# Side-chain edits to a minibinder for a DUF3310 domain-containing protein

This site on a DUF3310 domain-containing protein posed a problem of mixed chemistry. Its helices presented small alanines, bulky aromatic rings and positively charged side chains close together, so a binder had to cover uneven nonpolar surface without stranding a charge away from water.

Target sequence: MAKTRVSSPPSVAAQPTDVVNHPTHYTAGGIECIDAIAAATTGLEGIEAACTANAIKYLWRWKRKNGPEDLRKARWYINHMLGDN

Starting minibinder, 93 residues: NEFEEAGRFFSSLSDEEIAEFLVNEENFEWFLKMAYKFLRKFANKKISSLSPEEQAFIRYVLMIPDIIEPKDKEKAKRLEEFMIDFYEEEKNQ

Here is the predicted structure of the unmutated complex.
Amino acid sequence: MAKTRVSSPPSVAAQPTDVVNHPTHYTAGGIECIDAIAAATTGLEGIEAACTANAIKYLWRWKRKNGPEDLRKARWYINHMLGDN
Amino acid sequence: NEFEEAGRFFSSLSDEEIAEFLVNEENFEWFLKMAYKFLRKFANKKISSLSPEEQAFIRYVLMIPDIIEPKDKEKAKRLEEFMIDFYEEEKNQ
């Protein structure tokens, strides 16, 4: 009924960390699509920002979701910005 | 302003709660009207000039098709088509 609890594994020594305060606060971990979109579109206006955002969204996830269809959607937004639709 | 209120509203909800809200046709129509008004009003403004809550609302305009798609593929497609139609309309003006 009651079980002996395993309190914890052996202690793990903390890995020494370089205290130099430089690009470690810029260390690339995974980033979210919406953050990448924000960075790419900050200096853009209205329609261009919206089209760029949509193109990035579809390119970000096409392989995991709708495959070539998402590539076609991304292309549509790029072509729209180019005036080719 | 209404866009800041909408941004705060969606930010208070999980993706699943947003989907449940938007599969209701009246709420979906409200969202389409909000998105249309926003895109018209801010068409020529830099994203960085918007308030944080307005920027949140833009993000939802972008992401909501993906958020609702698991629950209602038809509405997701309607929203995507609505956005394409909007951009075609702006090109002709």
């Amino acid at each position: 009924m009651a079980k002996t609890r395993v309190s914890s594994p052996p202690s793990v020594a903390a890995q020494p960390t370089d205290v130099v305060n430089h690009p470690t606060h810029y260390t690339a971990g995974g980033i979210e699509c919406i953050d990448a979109i924000a960075a790419a579109t900050t200096g853009l206006e209205g329609i261009e920002a919206a089209c760029t955002a949509n193109a990035i969204k579809y390119l970000w996830r096409w392989k995991r979701k709708n495959g070539p269809e998402d590539l076609r959607k991304a292309r549509w937004y790029i072509n729209h910005m180019l005036g080719d639709n | 302003n209404e866009f800041e209120e909408a941004g705060r509203f969606f930010s208070s909800l999980s993706d699943e709660e947003i989907a449940e809200f938007l599969v209701n046709e009246e709420n979906f129509e409200w969202f389409l009207k909000m998105a249309y008004k926003f895109l018209r009003k801010f068409a020529n403004k830099k994203i960085s000039s918007l308030s944080p809550e307005e920027q949140a609302f833009i993000r939802y305009v972008l992401m909501i098709p993906d958020i609702i798609e698991p629950k209602d593929k038809e509405k997701a497609k309607r929203l995507e088509e609505f956005m394409i139609d909007f951009y075609e309309e702006e090109k002709n003006q």

None of these binders was made or assayed; all structures and binding effects are computed predictions.

In the starting model, the binder's helix 3 and the following loop made backbone hydrogen bonds around target Gly46. Helix 4 ran past target Ile34, Ala53 and Lys57, and helix 5 lay against target Ile47, Trp76 and His80. Each trial edited the parent sequence, meaning the best design up to that point, and was compared with it. All edits were to binder residues.

## 1. Tyr87Arg

Tyr87Arg was predicted to impair binding. The tyrosine, on helix 5, had rested against target Ile47, Ala50, Trp76, Tyr77 and His80, whereas the arginine variant could not be placed reliably. A charged group was probably a poor match for these largely nonpolar surroundings. The edit was dropped.

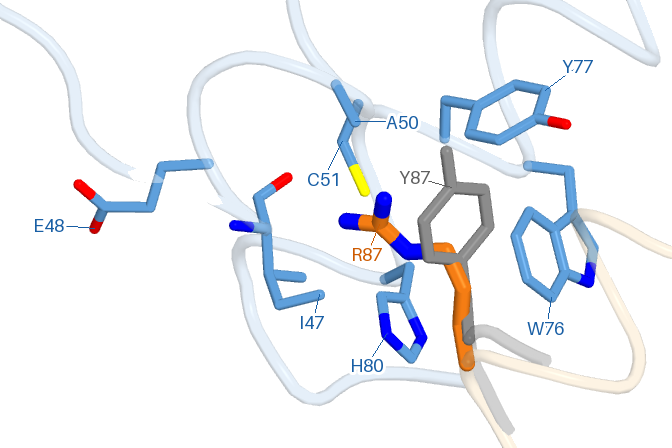
Tyr87Arg laid onto the earlier pose, with the old side chain in gray, the new one in orange and target residues, including Ile47, Trp76, Tyr77 and His80, in blue. Dashes in these pictures mark polar contacts in a single prediction; the discussion ignores those that don't recur across predictions.

## 2. Lys46Tyr and Glu80Gln

With Lys46Tyr and Glu80Gln together, predicted affinity fell. Loop residue Lys46 had only grazed target Gly43, Leu44 and Glu45, while Glu80 on helix 5 had hydrogen-bonded to target Tyr58 and formed a salt bridge with Lys73. Losing that charge pair was a plausible cause, but the variant's pose was uncertain and neither edit was tried alone. Neither was kept.

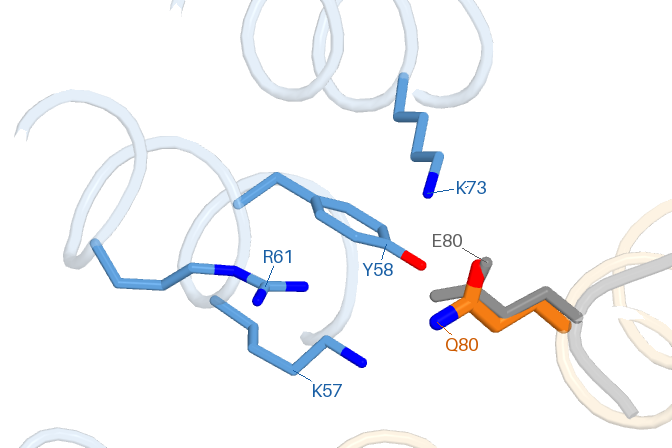
Glu80Gln laid onto the earlier pose, near target Lys57, Tyr58, Arg61 and Lys73.

## 3. Asp66Leu

Asp66Leu was predicted to impair binding severely. From helix 4, the aspartate had formed salt bridges with target Lys57, Arg61 and Lys65. The variant gave no dependable pose, suggesting that leucine surrendered this attraction without supplying enough packing in return. The starting design remained the parent sequence.

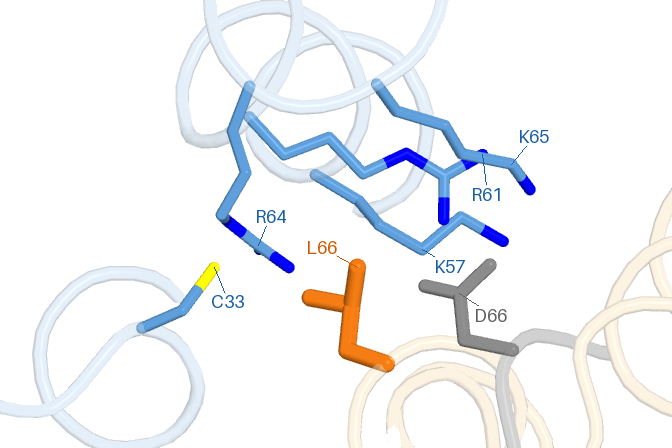
Asp66Leu beside target Lys57, Arg61, Arg64 and Lys65.

## 4. Tyr87Leu

After Tyr87Leu, predicted affinity rose sharply. Leucine kept the packing against target Ile47, Trp76, Tyr77 and His80, along with the backbone hydrogen bond to His80, and touched Cys51 in place of Ala50. Elsewhere, binder Met83 reached target Tyr77, and binder Ser48 hydrogen-bonded to the backbone of target Thr42. The smaller nonpolar side chain may have let the binder seat more snugly. This variant became the parent sequence.

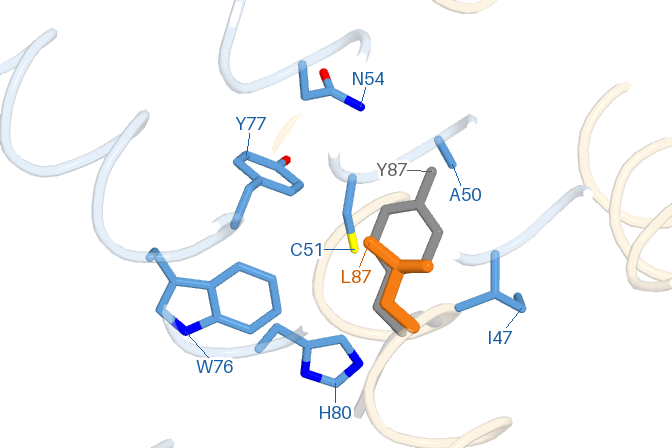
Tyr87Leu among target Ile47, Ala50, Cys51, Trp76, Tyr77 and His80.

## 5. Ile58Phe

Ile58Phe was predicted to improve binding. The isoleucine on helix 4 had made no consistent contact with the target, but phenylalanine reached target Ala49 and Ala50. Alanines leave a low, nonpolar surface, which the longer ring probably covered well. A backbone hydrogen bond also appeared between binder Phe42 and target Gly46. The edit was carried forward.

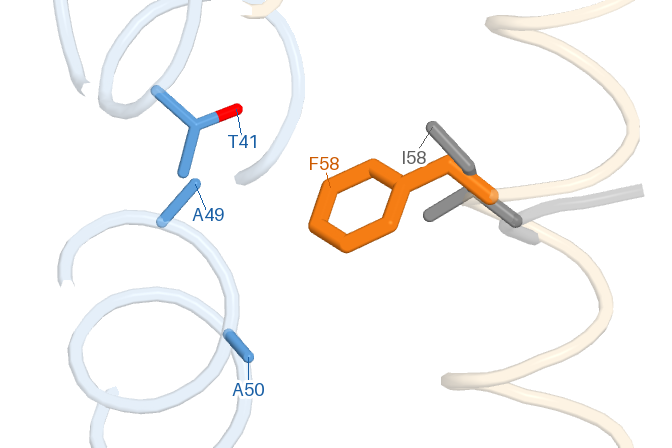
Ile58Phe near target Thr41, Ala49 and Ala50.

## 6. Leu87Phe

With Leu87Phe, predicted affinity fell steeply. The ring retained all of leucine's partners and added target Ala50, yet binder Met83 lost its contact with target Tyr77. That contact had also been absent with tyrosine at 87, so aromatic bulk may have disturbed the seating of helix 5 even while touching more of the target. Leucine stayed.

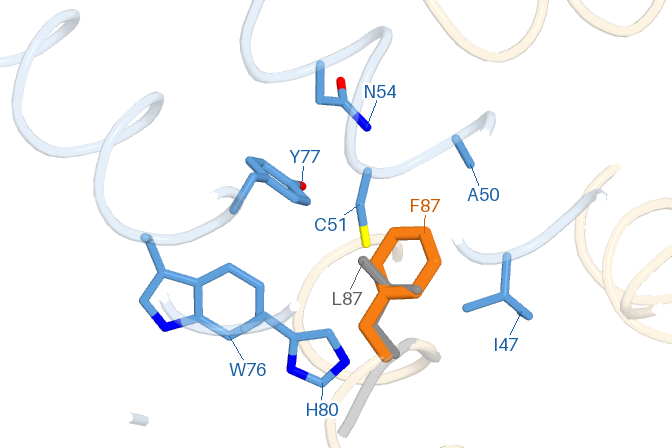
Leu87Phe among target Ile47, Ala50, Cys51, Trp76, Tyr77 and His80.

## 7. Phe42Ile and Leu62Ile

Phe42Ile and Leu62Ile were jointly predicted to improve binding. On helix 3, Ile42 kept the backbone hydrogen bond to target Gly46 and now also pressed against that glycine. On helix 4, Ile62 kept the backbone bond to target Lys57 and extended its packing from Ala53 to Ala50 and Asn54. Binder Ile47 and Phe58 both gained target Thr41, and Phe58 also gained Ala53. The fit appeared closer, although neither edit could be credited alone. Both entered the parent sequence.

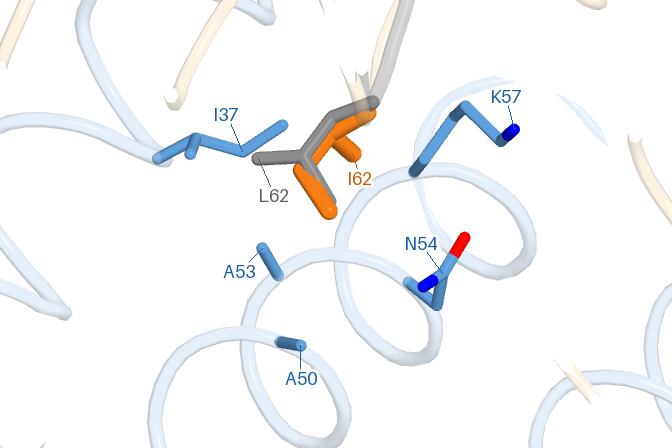
Leu62Ile beside target Ala50, Ala53, Asn54 and Lys57.

## 8. Lys45Asn and Phe86Lys

When Lys45Asn was combined with Phe86Lys, predicted affinity fell. In the loop, Asn45 preserved the backbone hydrogen bond to target Gly46, but Lys86 on helix 5 gave up the ring's contact with target Ile47. Binder Ala43 also lost its backbone bonds to target Gly46 and Ile47, and binder Leu87 lost target Cys51. Uncovering the target's isoleucine may have loosened the region, though the edits were not separated. Both were discarded.

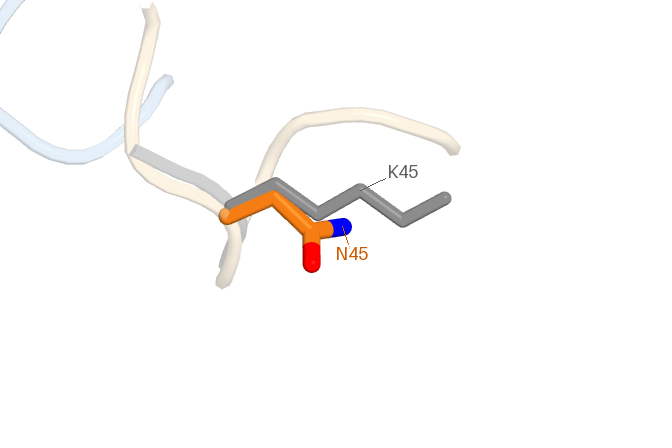
Lys45Asn, with no target residue close enough to be drawn.

## 9. Lys45Val

Lys45Val left predicted affinity about the same. Valine made the same backbone hydrogen bond to target Gly46 as lysine and asparagine had, suggesting that this loop position worked through its main chain. The parent sequence kept lysine.

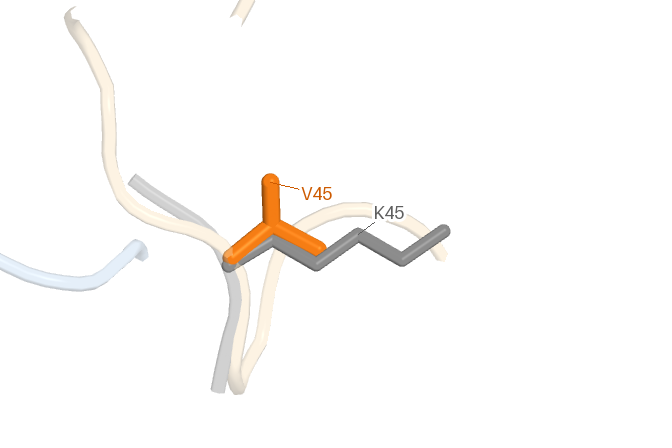
Lys45Val, with no target residue within drawing range.

## 10. Phe58His and Ile62Thr

The pair Phe58His and Ile62Thr was predicted to impair binding. Histidine still met target Ala49 and Ala50 but lost Thr41 and Ala53. Threonine kept the backbone hydrogen bond and traded packing against target Ala50 for Lys57. New contacts from binder Arg59 to target Ile37, and from binder Lys91 to the backbone of target Asn85, did not compensate. The more polar pair probably covered the alanine patch less well, with each edit's share unknown. Neither was retained.

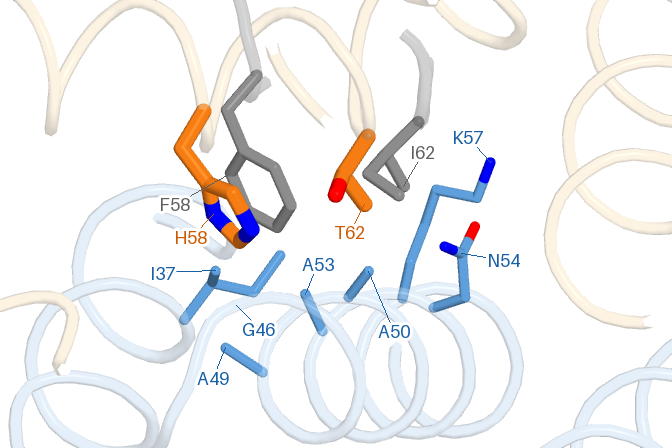
Phe58His and Ile62Thr near target Ala49, Ala50, Ala53, Asn54 and Lys57.

## 11. Ile84Leu

Ile84Leu was predicted to have little effect on binding. On helix 5, leucine kept the contact with target Trp76 and added Tyr77. The two isomers apparently offered similarly useful nonpolar surface, and the parent sequence stood.

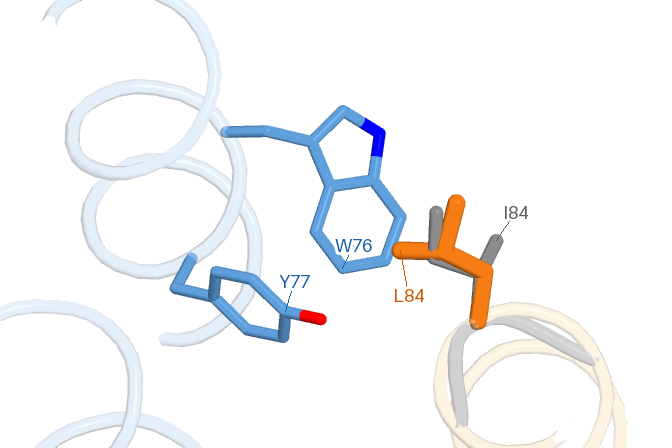
Ile84Leu beside target Trp76 and Tyr77, with the old binder laid onto the new pose.

## 12. Arg59Leu and Ile62Asn

With Arg59Leu and Ile62Asn, predicted affinity held roughly steady. On helix 4, Leu59 added target Ile37 to arginine's partners, Ile34 and Ala38. Asn62 lost target Ala50 but hydrogen-bonded to Asn54, while binder Phe58 lost target Ala53. Gains and losses may have cancelled, so a polar residue at 62 was tolerable in at least this pairing. The edits were not adopted.

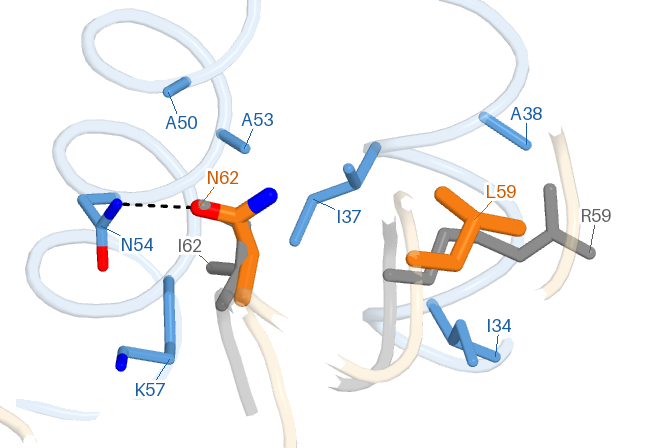
Arg59Leu and Ile62Asn near target Ile34, Ile37, Ala38, Ala53 and Asn54.

## 13. Glu90Asp

Glu90Asp made no clear difference to predicted affinity. Both acids lay against target Ile47 from helix 5, so glutamate's extra methylene seemed unnecessary for that contact. The parent sequence was unchanged.

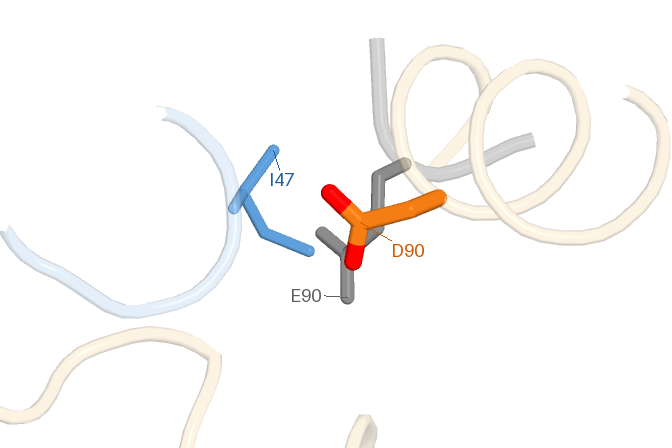
Glu90Asp beside target Ile47.

## 14. Arg59Leu and Met83Gln

Arg59Leu with Met83Gln was predicted to leave binding much as it was. Leu59 again added target Ile37. On helix 5, Gln83 exchanged methionine's packing against target Tyr77 for a hydrogen bond to Asn54, and binder Met63 lost target Cys33. The new interactions may have offset the lost ones. Neither edit was carried forward.

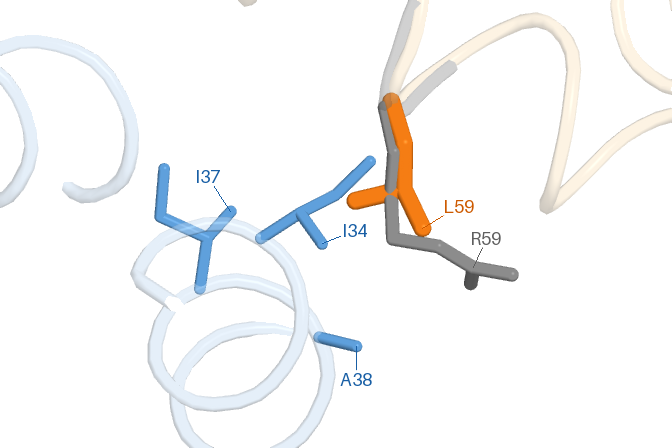
Arg59Leu near target Ile34, Ile37 and Ala38.

## 15. Leu87Pro

Following Leu87Pro, predicted affinity fell. Proline touched only target His80, giving up Ile47, Cys51, Trp76, Tyr77 and the backbone hydrogen bond, and binder Met83 parted from target Tyr77. Proline was probably too short for the pocket and, lacking an amide hydrogen, may also have distorted helix 5. Leucine was retained.

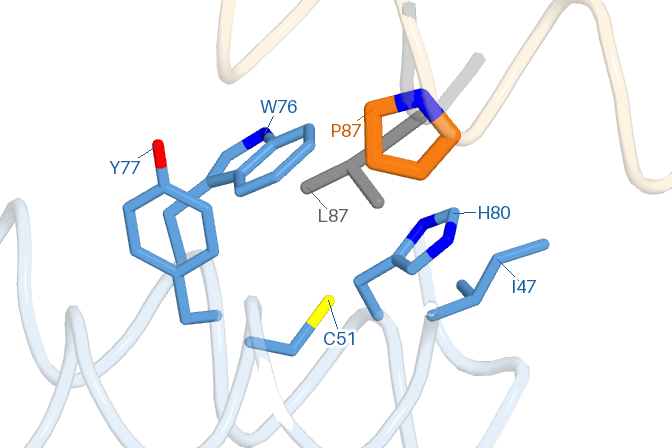
Leu87Pro among target Ile47, Cys51, Trp76, Tyr77 and His80.

## 16. Ile84Thr

Ile84Thr left predicted affinity essentially level. Threonine, smaller and more polar but similarly branched, still leaned on target Trp76. Together with the leucine result, this suggested a permissive position. The parent sequence kept isoleucine.

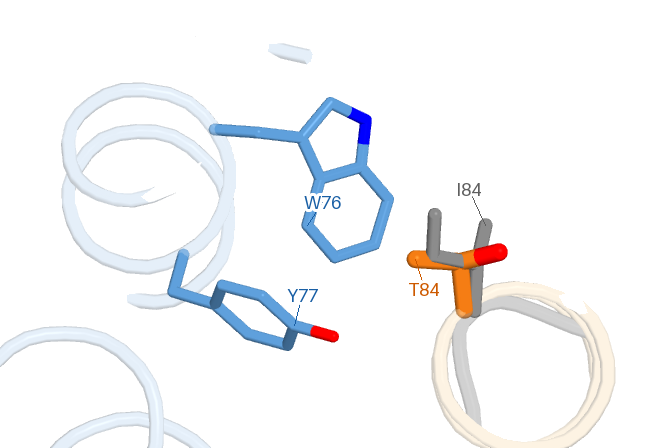
Ile84Thr beside target Trp76 and Tyr77.

## 17. Asp66Trp

Asp66Trp was predicted to leave binding about the same. The salt bridges to target Lys57, Arg61 and Lys65 disappeared, and the indole instead lay against Lys57, Tyr58, Trp60 and Arg61. Broad packing, perhaps with cation–π attraction, may have replaced the charge pairing in a way leucine could not, although leucine had been tried on an earlier parent sequence. Aspartate stayed.

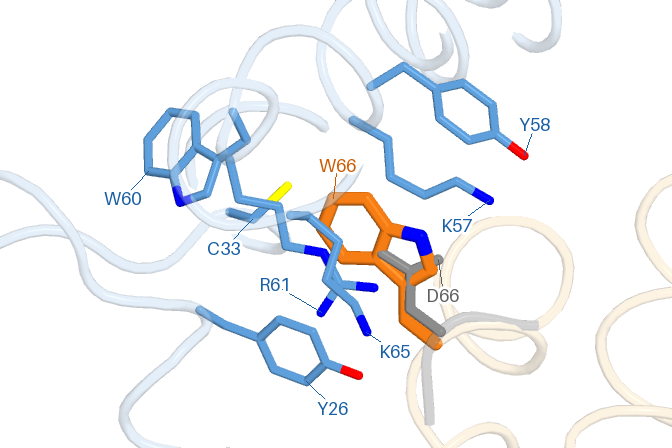
Asp66Trp among target Lys57, Tyr58, Trp60, Arg61 and Lys65.

## The resulting design

The best design overall came from trial 7 and carried Phe42Ile, Ile58Phe, Leu62Ile and Tyr87Leu. Its predicted binding was far better than the starting design's, and its interface was modelled with confidence.

Final sequence: NEFEEAGRFFSSLSDEEIAEFLVNEENFEWFLKMAYKFLRKIANKKISSLSPEEQAFFRYVIMIPDIIEPKDKEKAKRLEEFMIDFLEEEKNQ

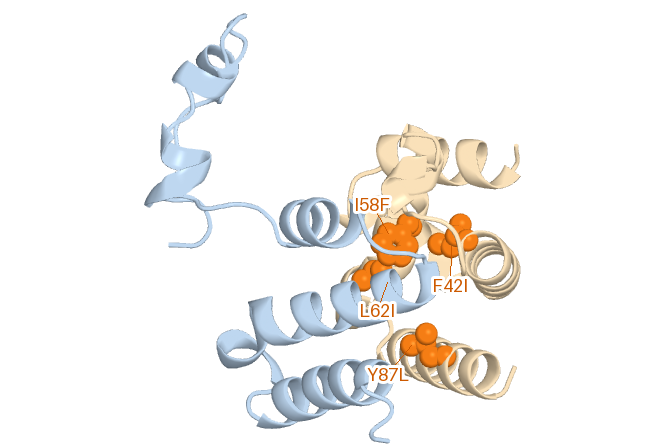
The whole final complex, with the target in pale blue, the binder in pale orange and the side chains that differ from the start as orange spheres.

## What this target wants from a binder

The predictions favored nonpolar side chains sized to the surface opposite them. At binder position 87, leucine best suited the pocket formed by target Ile47, Cys51, Trp76, Tyr77 and His80. At 58, phenylalanine reached target Ala49 and Ala50 where isoleucine had not. Isoleucines at 42 and 62 were favored as a pair, and the backbone of helix 3 and the following loop supplied hydrogen bonds around target Gly46.

Facing the target's basic cluster, binder position 66 did about equally well with aspartate's charge or tryptophan's broad ring. Binder positions 45, 84 and 90 tolerated the single edits tried.

The predictions argued against aromatic rings, arginine or proline at 87, and against leucine at 66. Less firmly, because the evidence came from paired edits, they favored keeping binder Glu80 opposite target Lys73, keeping binder Phe86 against target Ile47, and avoiding polar residues at 58 and 62 together.